# Shaping a minibinder against an FeS cluster biogenesis domain

The target is the FeS cluster biogenesis domain-containing protein from a Thermoprotei archaeon.

Target sequence: MKVEASREFLEELAKRNVKAVRVRLVEEVHEWTMCCAGDACVVVPKVVVEEGAGERLRFQVDGLEVYVSDEVASRAEGVIKLVVERGELRVIGVRLEAAYDVKSAYRQELPQWS

Starting minibinder: HHHKKFSKKKYKKLKKKVKKKAKKYEEKGYEYDHNAQLLKAILKIMDDLMEYYEKHGDEVASAEMLMFLMFLFSQVQ

A model of the two together, with the target as the first chain:
Amino acid sequence: MKVEASREFLEELAKRNVKAVRVRLVEEVHEWTMCCAGDACVVVPKVVVEEGAGERLRFQVDGLEVYVSDEVASRAEGVIKLVVERGELRVIGVRLEAAYDVKSAYRQELPQWS
Amino acid sequence: HHHKKFSKKKYKKLKKKVKKKAKKYEEKGYEYDHNAQLLKAILKIMDDLMEYYEKHGDEVASAEMLMFLMFLFSQVQ
Repeated sequence: MKVEASREFLEELAKRNVKAVRVRLVEEVHEWTMCCAGDACVVVPKVVVEEGAGERLRFQVDGLEVYVSDEVASRAEGVIKLVVERGELRVIGVRLEAAYDVKSAYRQELPQWS
Repeated sequence: HHHKKFSKKKYKKLKKKVKKKAKKYEEKGYEYDHNAQLLKAILKIMDDLMEYYEKHGDEVASAEMLMFLMFLFSQVQ
């Protein structure tokens, strides 16, 4: 696995005076309880970039230290790329799969993800 | 007297918007980004919802699920 960063990413961190970042996996949960359809839950894994060290795998990218969690590394597709989009720090090249579960009258009729 | 009714028109309009947005992420090489994964989940649930509606004709439950899908789409950047 290799780590790359765009020029814009490196410039943004230099602007913030940040020398180390960590790349980790978090989950976004979207859950509704509905009168007749019942409970629906969608879990979307998200890769986030945070300031500071703290994860097991260490990389150097043009003067920036990048720490990557095992969870991210195991899902990487060769090269992960750190970029900026609409002012947000983002990560490309990590395989993510959303999961959903509908726990009501629909449950017996809808196939479950995974 | 308000009834929630499943709208095939709204369903088709949403599906078109979701597919268009998902293709835009794919073209940028962001296929595995969390927004793209949320869009993929929406499309999967949409297919299951239409299958359910066609089998059972449950207007209220199906309309509620469509509203949930519209909310999920609103979370996509």

Every structure and outcome we discuss is computed, and none is measured.

## Step 1: Y32I and D33Y

We begin with two mutations in a binder loop. Y32 lies against the target's E77 and R95, and D33 forms a salt bridge with its R90. The variant underperforms the starting design in silico. I32 now meets target residues I92, G93 and V94, while Y33 rests on R90 and I92. Giving up the charge pair may be costly, but so may losing the ring at position 32. The starting design remains the current lead.

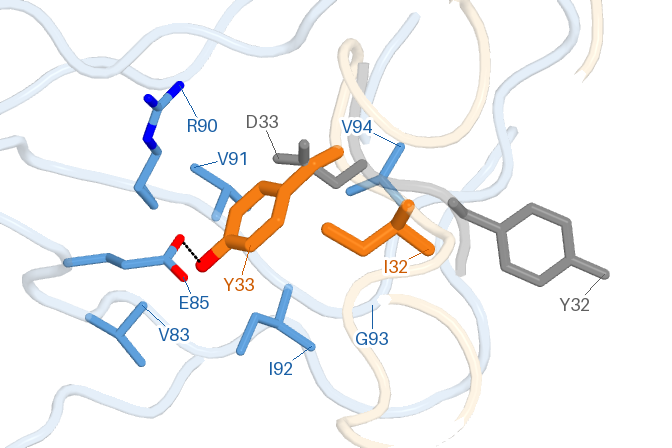
Y32I and D33Y near target R90, I92, G93 and V94, with old side chains gray, new ones orange and target residues blue. These views use one predicted model apiece and draw its polar contacts as dashes; the discussion ignores those that don't recur across predictions.

## Step 2: K40V, I45F and D48F

Now to the binder's second helix, where I45 touches target Y100, D48 hydrogen bonds to it, and K40 has no lasting partner. Predicted affinity is far lower, and the binder cannot be placed reliably. Two new rings may crowd Y100, though we have no contacts to confirm it.

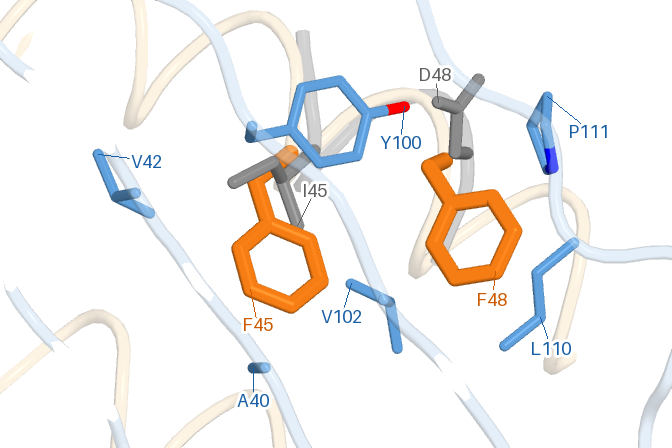
D48F and I45F with target Y100, V102, L110 and P111.

## Step 3: A61E and M67K

On the third helix, A61 nestles against the target's C36, A37 and Y106, with a backbone hydrogen bond to the last, and M67 grazes target W32. This pair is predicted to be severely damaging. No dependable binding mode emerges. Perhaps a snug site that suits alanine cannot take a longer, charged side chain.

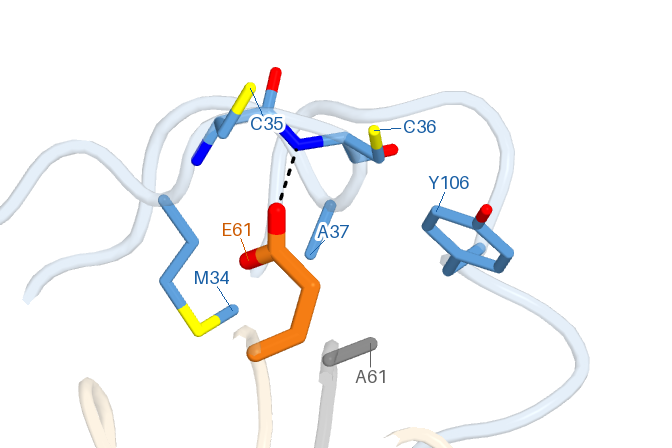
A61E beside target C36, A37 and Y106.

## Step 4: F68Y and Q75S

Further along that helix, F68 sits among target W32, A40 and V42, and Q75 leans on target H30. The variant underperforms the current lead in silico. Y68 keeps W32 but trades A40 and V42 for M34, S75 has no stable contact, and binder F71 loses W32. A hydroxyl may be unwelcome in that nonpolar patch, although the shorter serine could also contribute.

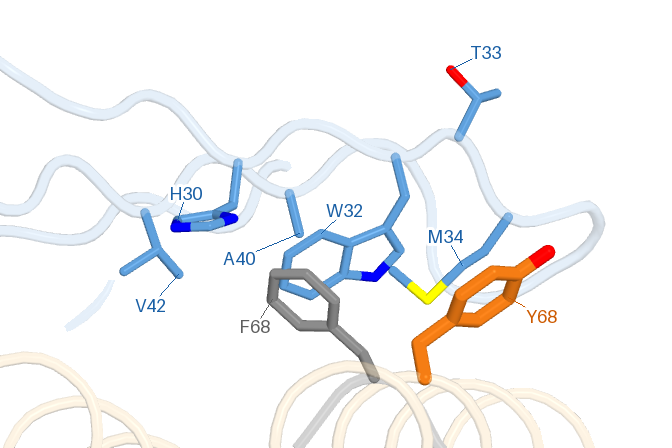
F68Y among target W32, M34, A40 and V42.

## Step 5: Q37Y, I45V and Q75F

Binder Q37 touches target L96 and E97 and hydrogen bonds to the L96 backbone. I45 and Q75 contact the target's Y100 and H30, respectively. With all three replaced, predicted affinity is much lower. The modelled placement is too uncertain for contacts to tell us why.

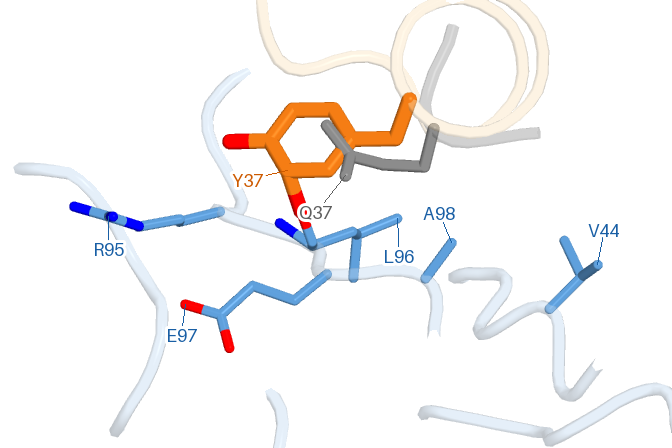
Q37Y near target V44, L96 and E97.

## Step 6: Q37A

Here we trim that same glutamine, with its hydrogen bond to target L96, down to a methyl group. The mutation is predicted to be advantageous, and this design becomes the current lead. The alanine still touches L96 and E97, without the hydrogen bond. Elsewhere, binder L72 gains target V42, and binder Y32 leaves target E77. A small, helix-favoring residue plausibly lets the surfaces settle together well enough to outweigh the lost bond.

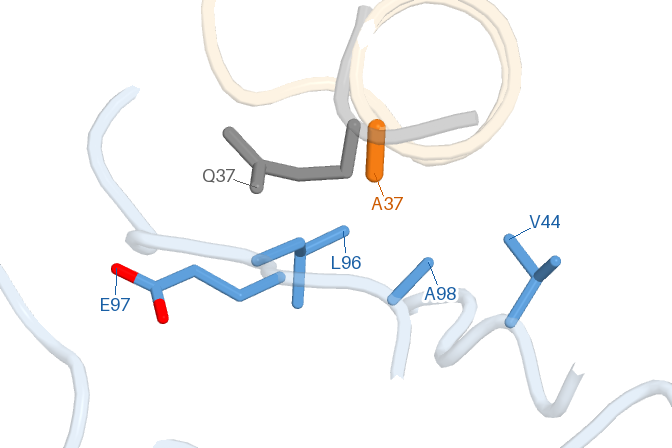
Q37A with target V44, L96, E97 and A98.

## Step 7: A37M and D48I

The binder's new A37 rests on target L96 and E97, while D48 hydrogen bonds to target Y100 and touches L110. In silico, the double mutant underperforms. M37 reaches no new partners, and I48 meets target Y106 instead. Isoleucine's side chain cannot hydrogen bond, a likely cost, though bulk at position 37 may matter too.

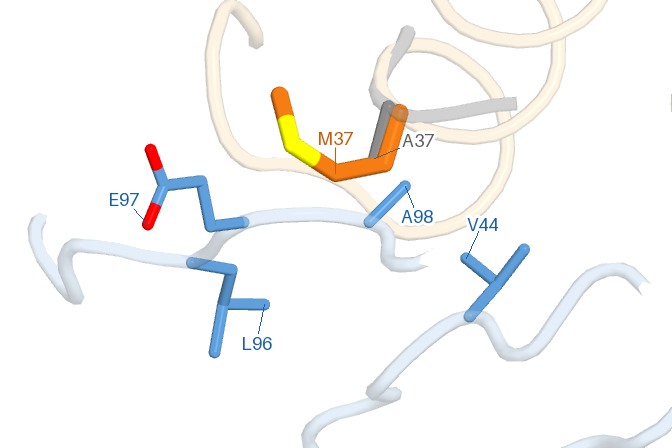
A37M beside target L96 and E97.

## Step 8: D33E

In the current lead, D33 only brushes target L96. When we lengthen it by one carbon, predicted affinity is lower. E33 skims target V91 through V94 and L96, and binder M65 loses target Y106. These contacts offer no clear explanation.

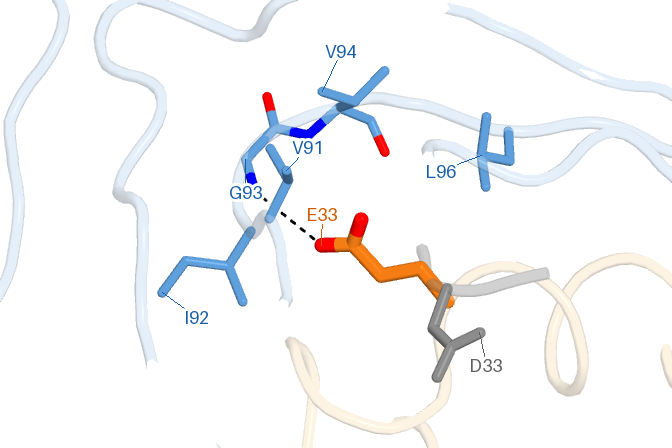
D33E near target V91, I92, V94 and L96.

## Step 9: A36G and D48E

Binder A36 has no regular contact with the target, and D48 hydrogen bonds to target Y100. This variant outperforms the current lead in silico, so we carry both mutations forward. G36 still has no partner, and E48 preserves the bond. Binder Y32 gains a hydrogen bond to target R95 and another, backbone to backbone, with L96. Glutamate's reach or glycine's flexibility may help the loop settle, but we cannot separate the two.

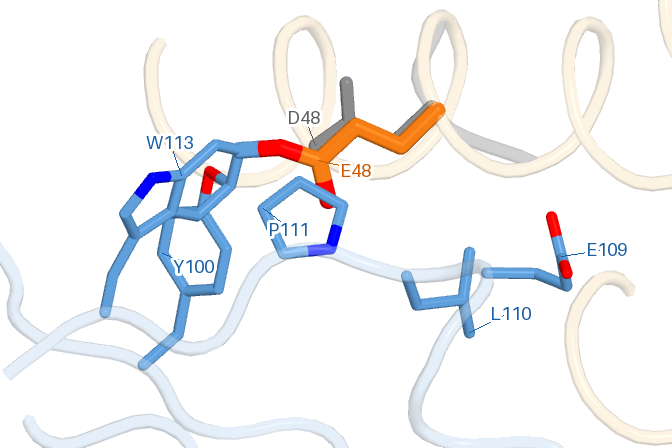
D48E with target Y100, L110 and P111.

## Step 10: Y30E, M50E and V60E

Next come three glutamates. Binder Y30 hydrogen bonds to target E85 and touches I92, V60 lies against target C36, and M50 has no consistent partner. Predicted affinity is higher, and all three join the current lead. E60 keeps C36, E50 stays unengaged, and E30 sits close to E85, where we would expect repulsion. So the contacts do not account for the gain. One possibility is that added negative charge balances this lysine-rich binder.

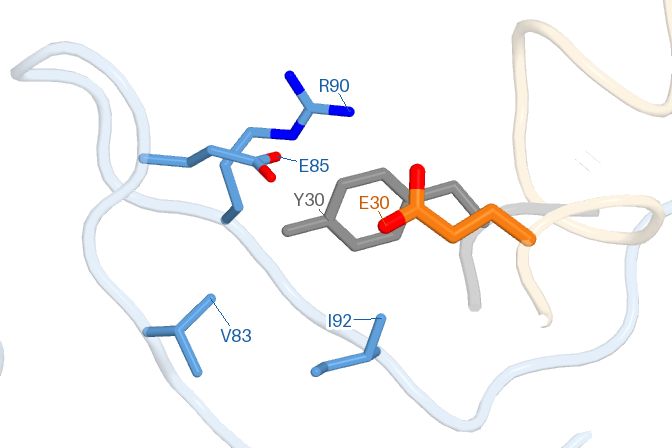
Y30E near target E85, R90 and I92.

## Step 11: A61L

We return to binder A61, tucked against target C36 and A37. Leucine here is predicted to be damaging. It finds no stable contact, and binder E60 and E64 both lose C36, despite some new contacts nearby. The larger side chain probably pushes the helix off this target loop.

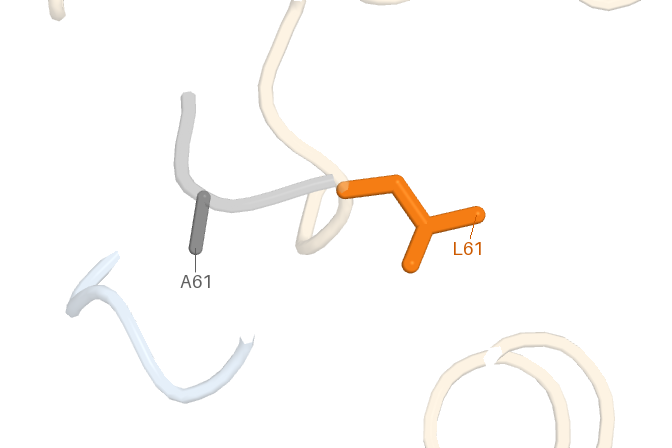
A61L, with the old binder laid onto the new pose and no target residue close enough to draw.

## Step 12: A37G, M65Q and L72D

Binder A37 touches target L96 and E97, M65 covers target M34, A37 and V102, and L72 meets target H30 and V42. The triple mutant underperforms by a wide margin in silico, with no trustworthy placement. Putting polar and charged groups against a largely nonpolar surface is a plausible cause, and a second glycine beside G36 may loosen the helix.

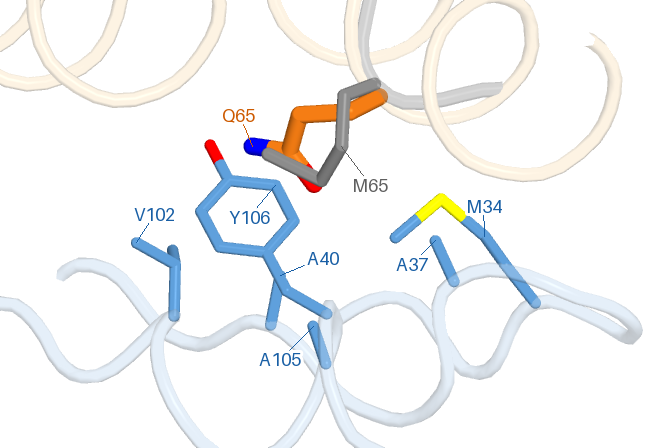
M65Q, laid onto the earlier design's pose, with target M34, A37 and V102.

## Step 13: E48W and E64Y

Binder E48 hydrogen bonds to target Y100. E64 touches target M34 and hydrogen bonds to the backbone of C35, C36 and A37. With aromatics at both positions, predicted affinity is far lower. W48 shifts to target V102, L110 and P111, Y64 makes only glancing contacts, and binder E60 and A61 lose C36. A carboxylate can accept bonds from several backbone amides at once, which tyrosine probably cannot imitate.

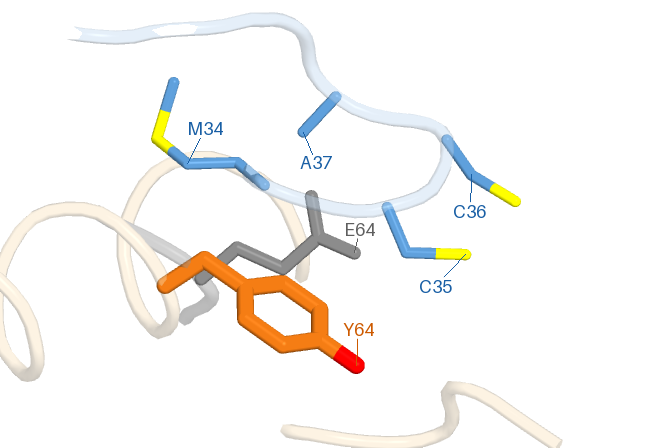
E64Y beside target M34, C35, C36 and A37.

## Step 14: L49F and E64M

Binder L49 has no steady partner in the current lead, while E64 holds the target backbone from C35 to A37. The pair is predicted to be highly damaging. F49 just grazes target Y106. M64 retains target M34 but none of the hydrogen bonds, and binder A61 comes off the loop. Similar length, it seems, is no substitute for the carboxylate.

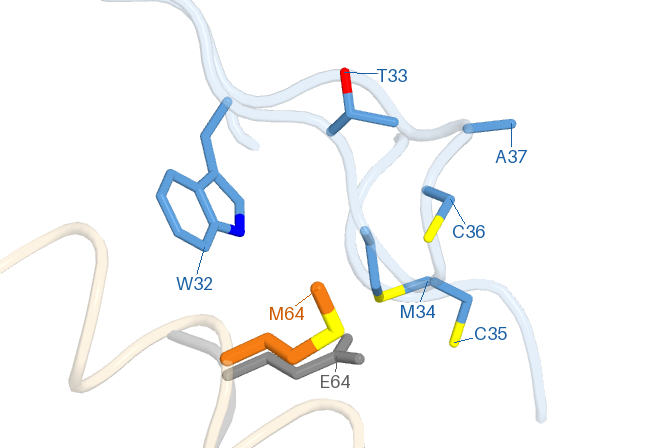
E64M with target W32, M34, C35, C36 and A37.

## Step 15: Y32F and E48F

Both binder side chains make hydrogen bonds, Y32 to target R95 and E48 to target Y100. In silico, the variant greatly underperforms. F32 keeps its contact with R95 and its backbone bond to L96, and F48 moves to target V102. Both side-chain bonds disappear, and binder E60 and A61 lose target C36. Those polar links may help align the whole interface.

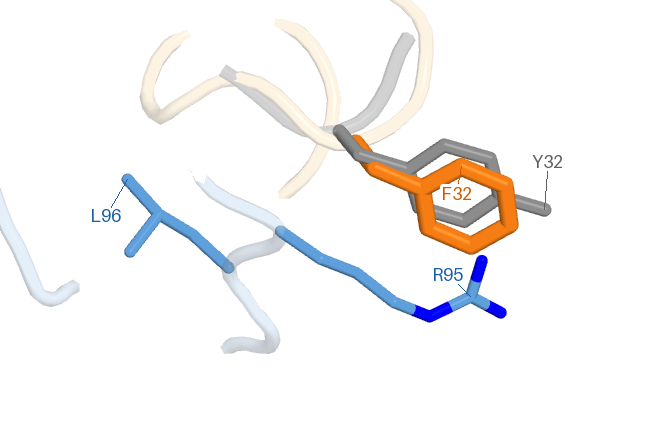
Y32F with target R95 and L96.

## Step 16: L38V and K44H

On the second helix, L38 contacts target V44, and binder K44 lies along target Y100. Predicted affinity is much lower. Both new residues keep those partners, yet binder H34 loses its packing against target E28 and its bond to the P45 backbone, and E48 no longer packs against Y100. Shorter or stiffer side chains may shift the helix, though either mutation could be responsible.

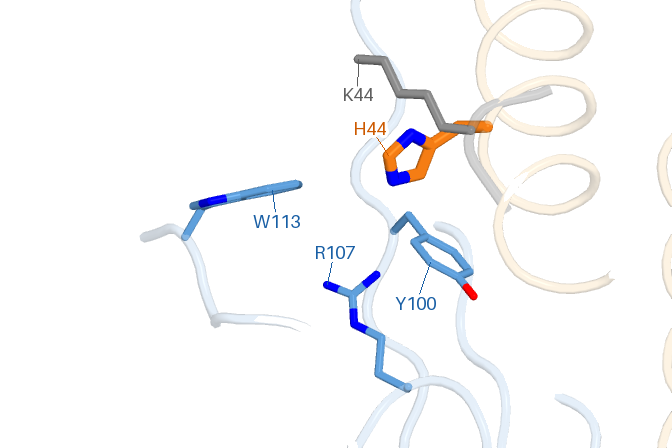
K44H near target Y100, R107 and W113.

## Step 17: E48D, M65L and S74I

Binder E48 bonds to and rests on target Y100, M65 spans target M34, A37 and V102, and S74 has no lasting contact. This combination underperforms in silico. D48 keeps only the hydrogen bond, L65 keeps only A37, and I74 finds no partner. Reduced reach at positions 48 and 65 is a reasonable reading.

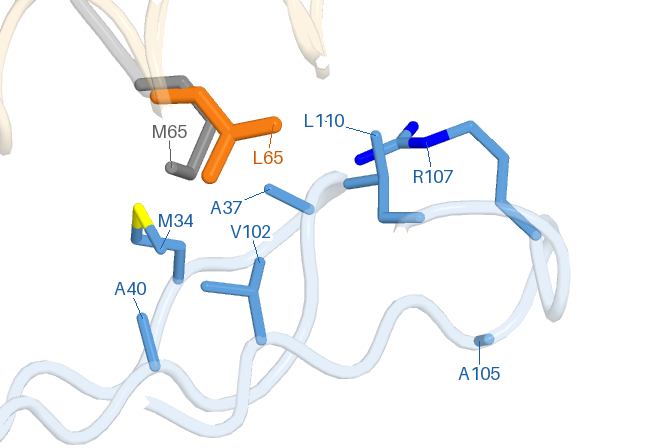
M65L among target M34, A37 and V102.

## Step 18: Y32V

Now binder Y32 changes alone. It lies against target R95, hydrogen bonds to it, and pairs with the L96 backbone. Valine is predicted to be damaging. The backbone bond survives, but both interactions with R95 go, suggesting that the tyrosine side chain itself contributes.

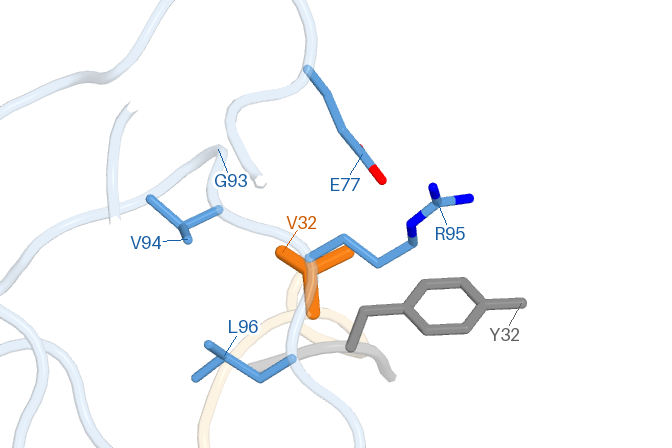
Y32V near target V94, R95 and L96.

## Step 19: Y52W and E64L

Binder Y52 lightly touches target Y106, and E64 bonds to the target backbone from C35 to A37. Predicted affinity is sharply lower. W52 spreads over target Y106, R107 and Q108, but L64 hardly reaches M34, and binder E60 and A61 leave the loop. The added aromatic contact apparently cannot repay the lost hydrogen bonds.

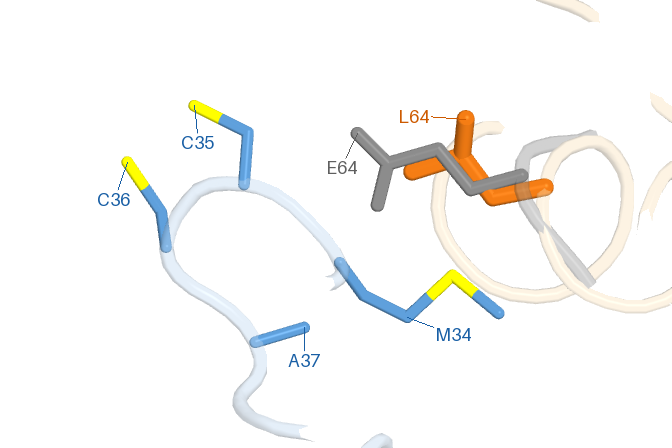
E64L beside target M34, C35, C36 and A37.

## Y30E, A36G, Q37A, D48E, M50E and V60E together

The best design overall is the one from step 10, which far outperforms the start in silico and has a confidently modelled interface.

Final sequence: HHHKKFSKKKYKKLKKKVKKKAKKYEEKGEEYDHNGALLKAILKIMDELEEYYEKHGDEEASAEMLMFLMFLFSQVQ

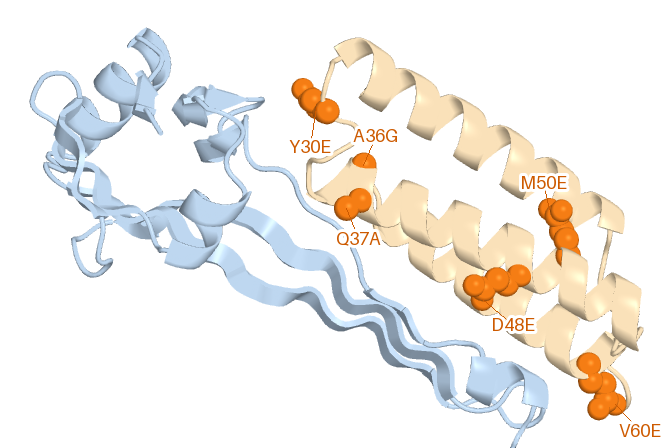
The final complex, with the target pale blue, the binder pale orange and side chains that differ from the start as orange spheres.

So what does this target want? The predictions favor glutamate at binder position 64, bonding to the target backbone from C35 to A37, with a small alanine nearby at 61. Every replacement of E64 fares far worse, although each comes with another mutation. They also favor nonpolar side chains on the third helix: M65 reaching target M34, A37 and V102, and F68, F71 and L72 covering target H30, W32, A40 and V42.

On the second helix, the predictions favor alanine at 37, retaining L38 and H34 near target V44, and surrounding target Y100 with K44, I45 and a hydrogen-bonding acid at 48, probably best as glutamate. In the binder loop, they favor tyrosine at 32 against target R95. The glutamates at 30, 50 and 60 are supported only as a group.

The changes to avoid, on this computed evidence, are bulk at 61, polar groups on the nonpolar face of the third helix, and hydrophobic replacements for the hydrogen-bonding side chains at 32, 48 and 64.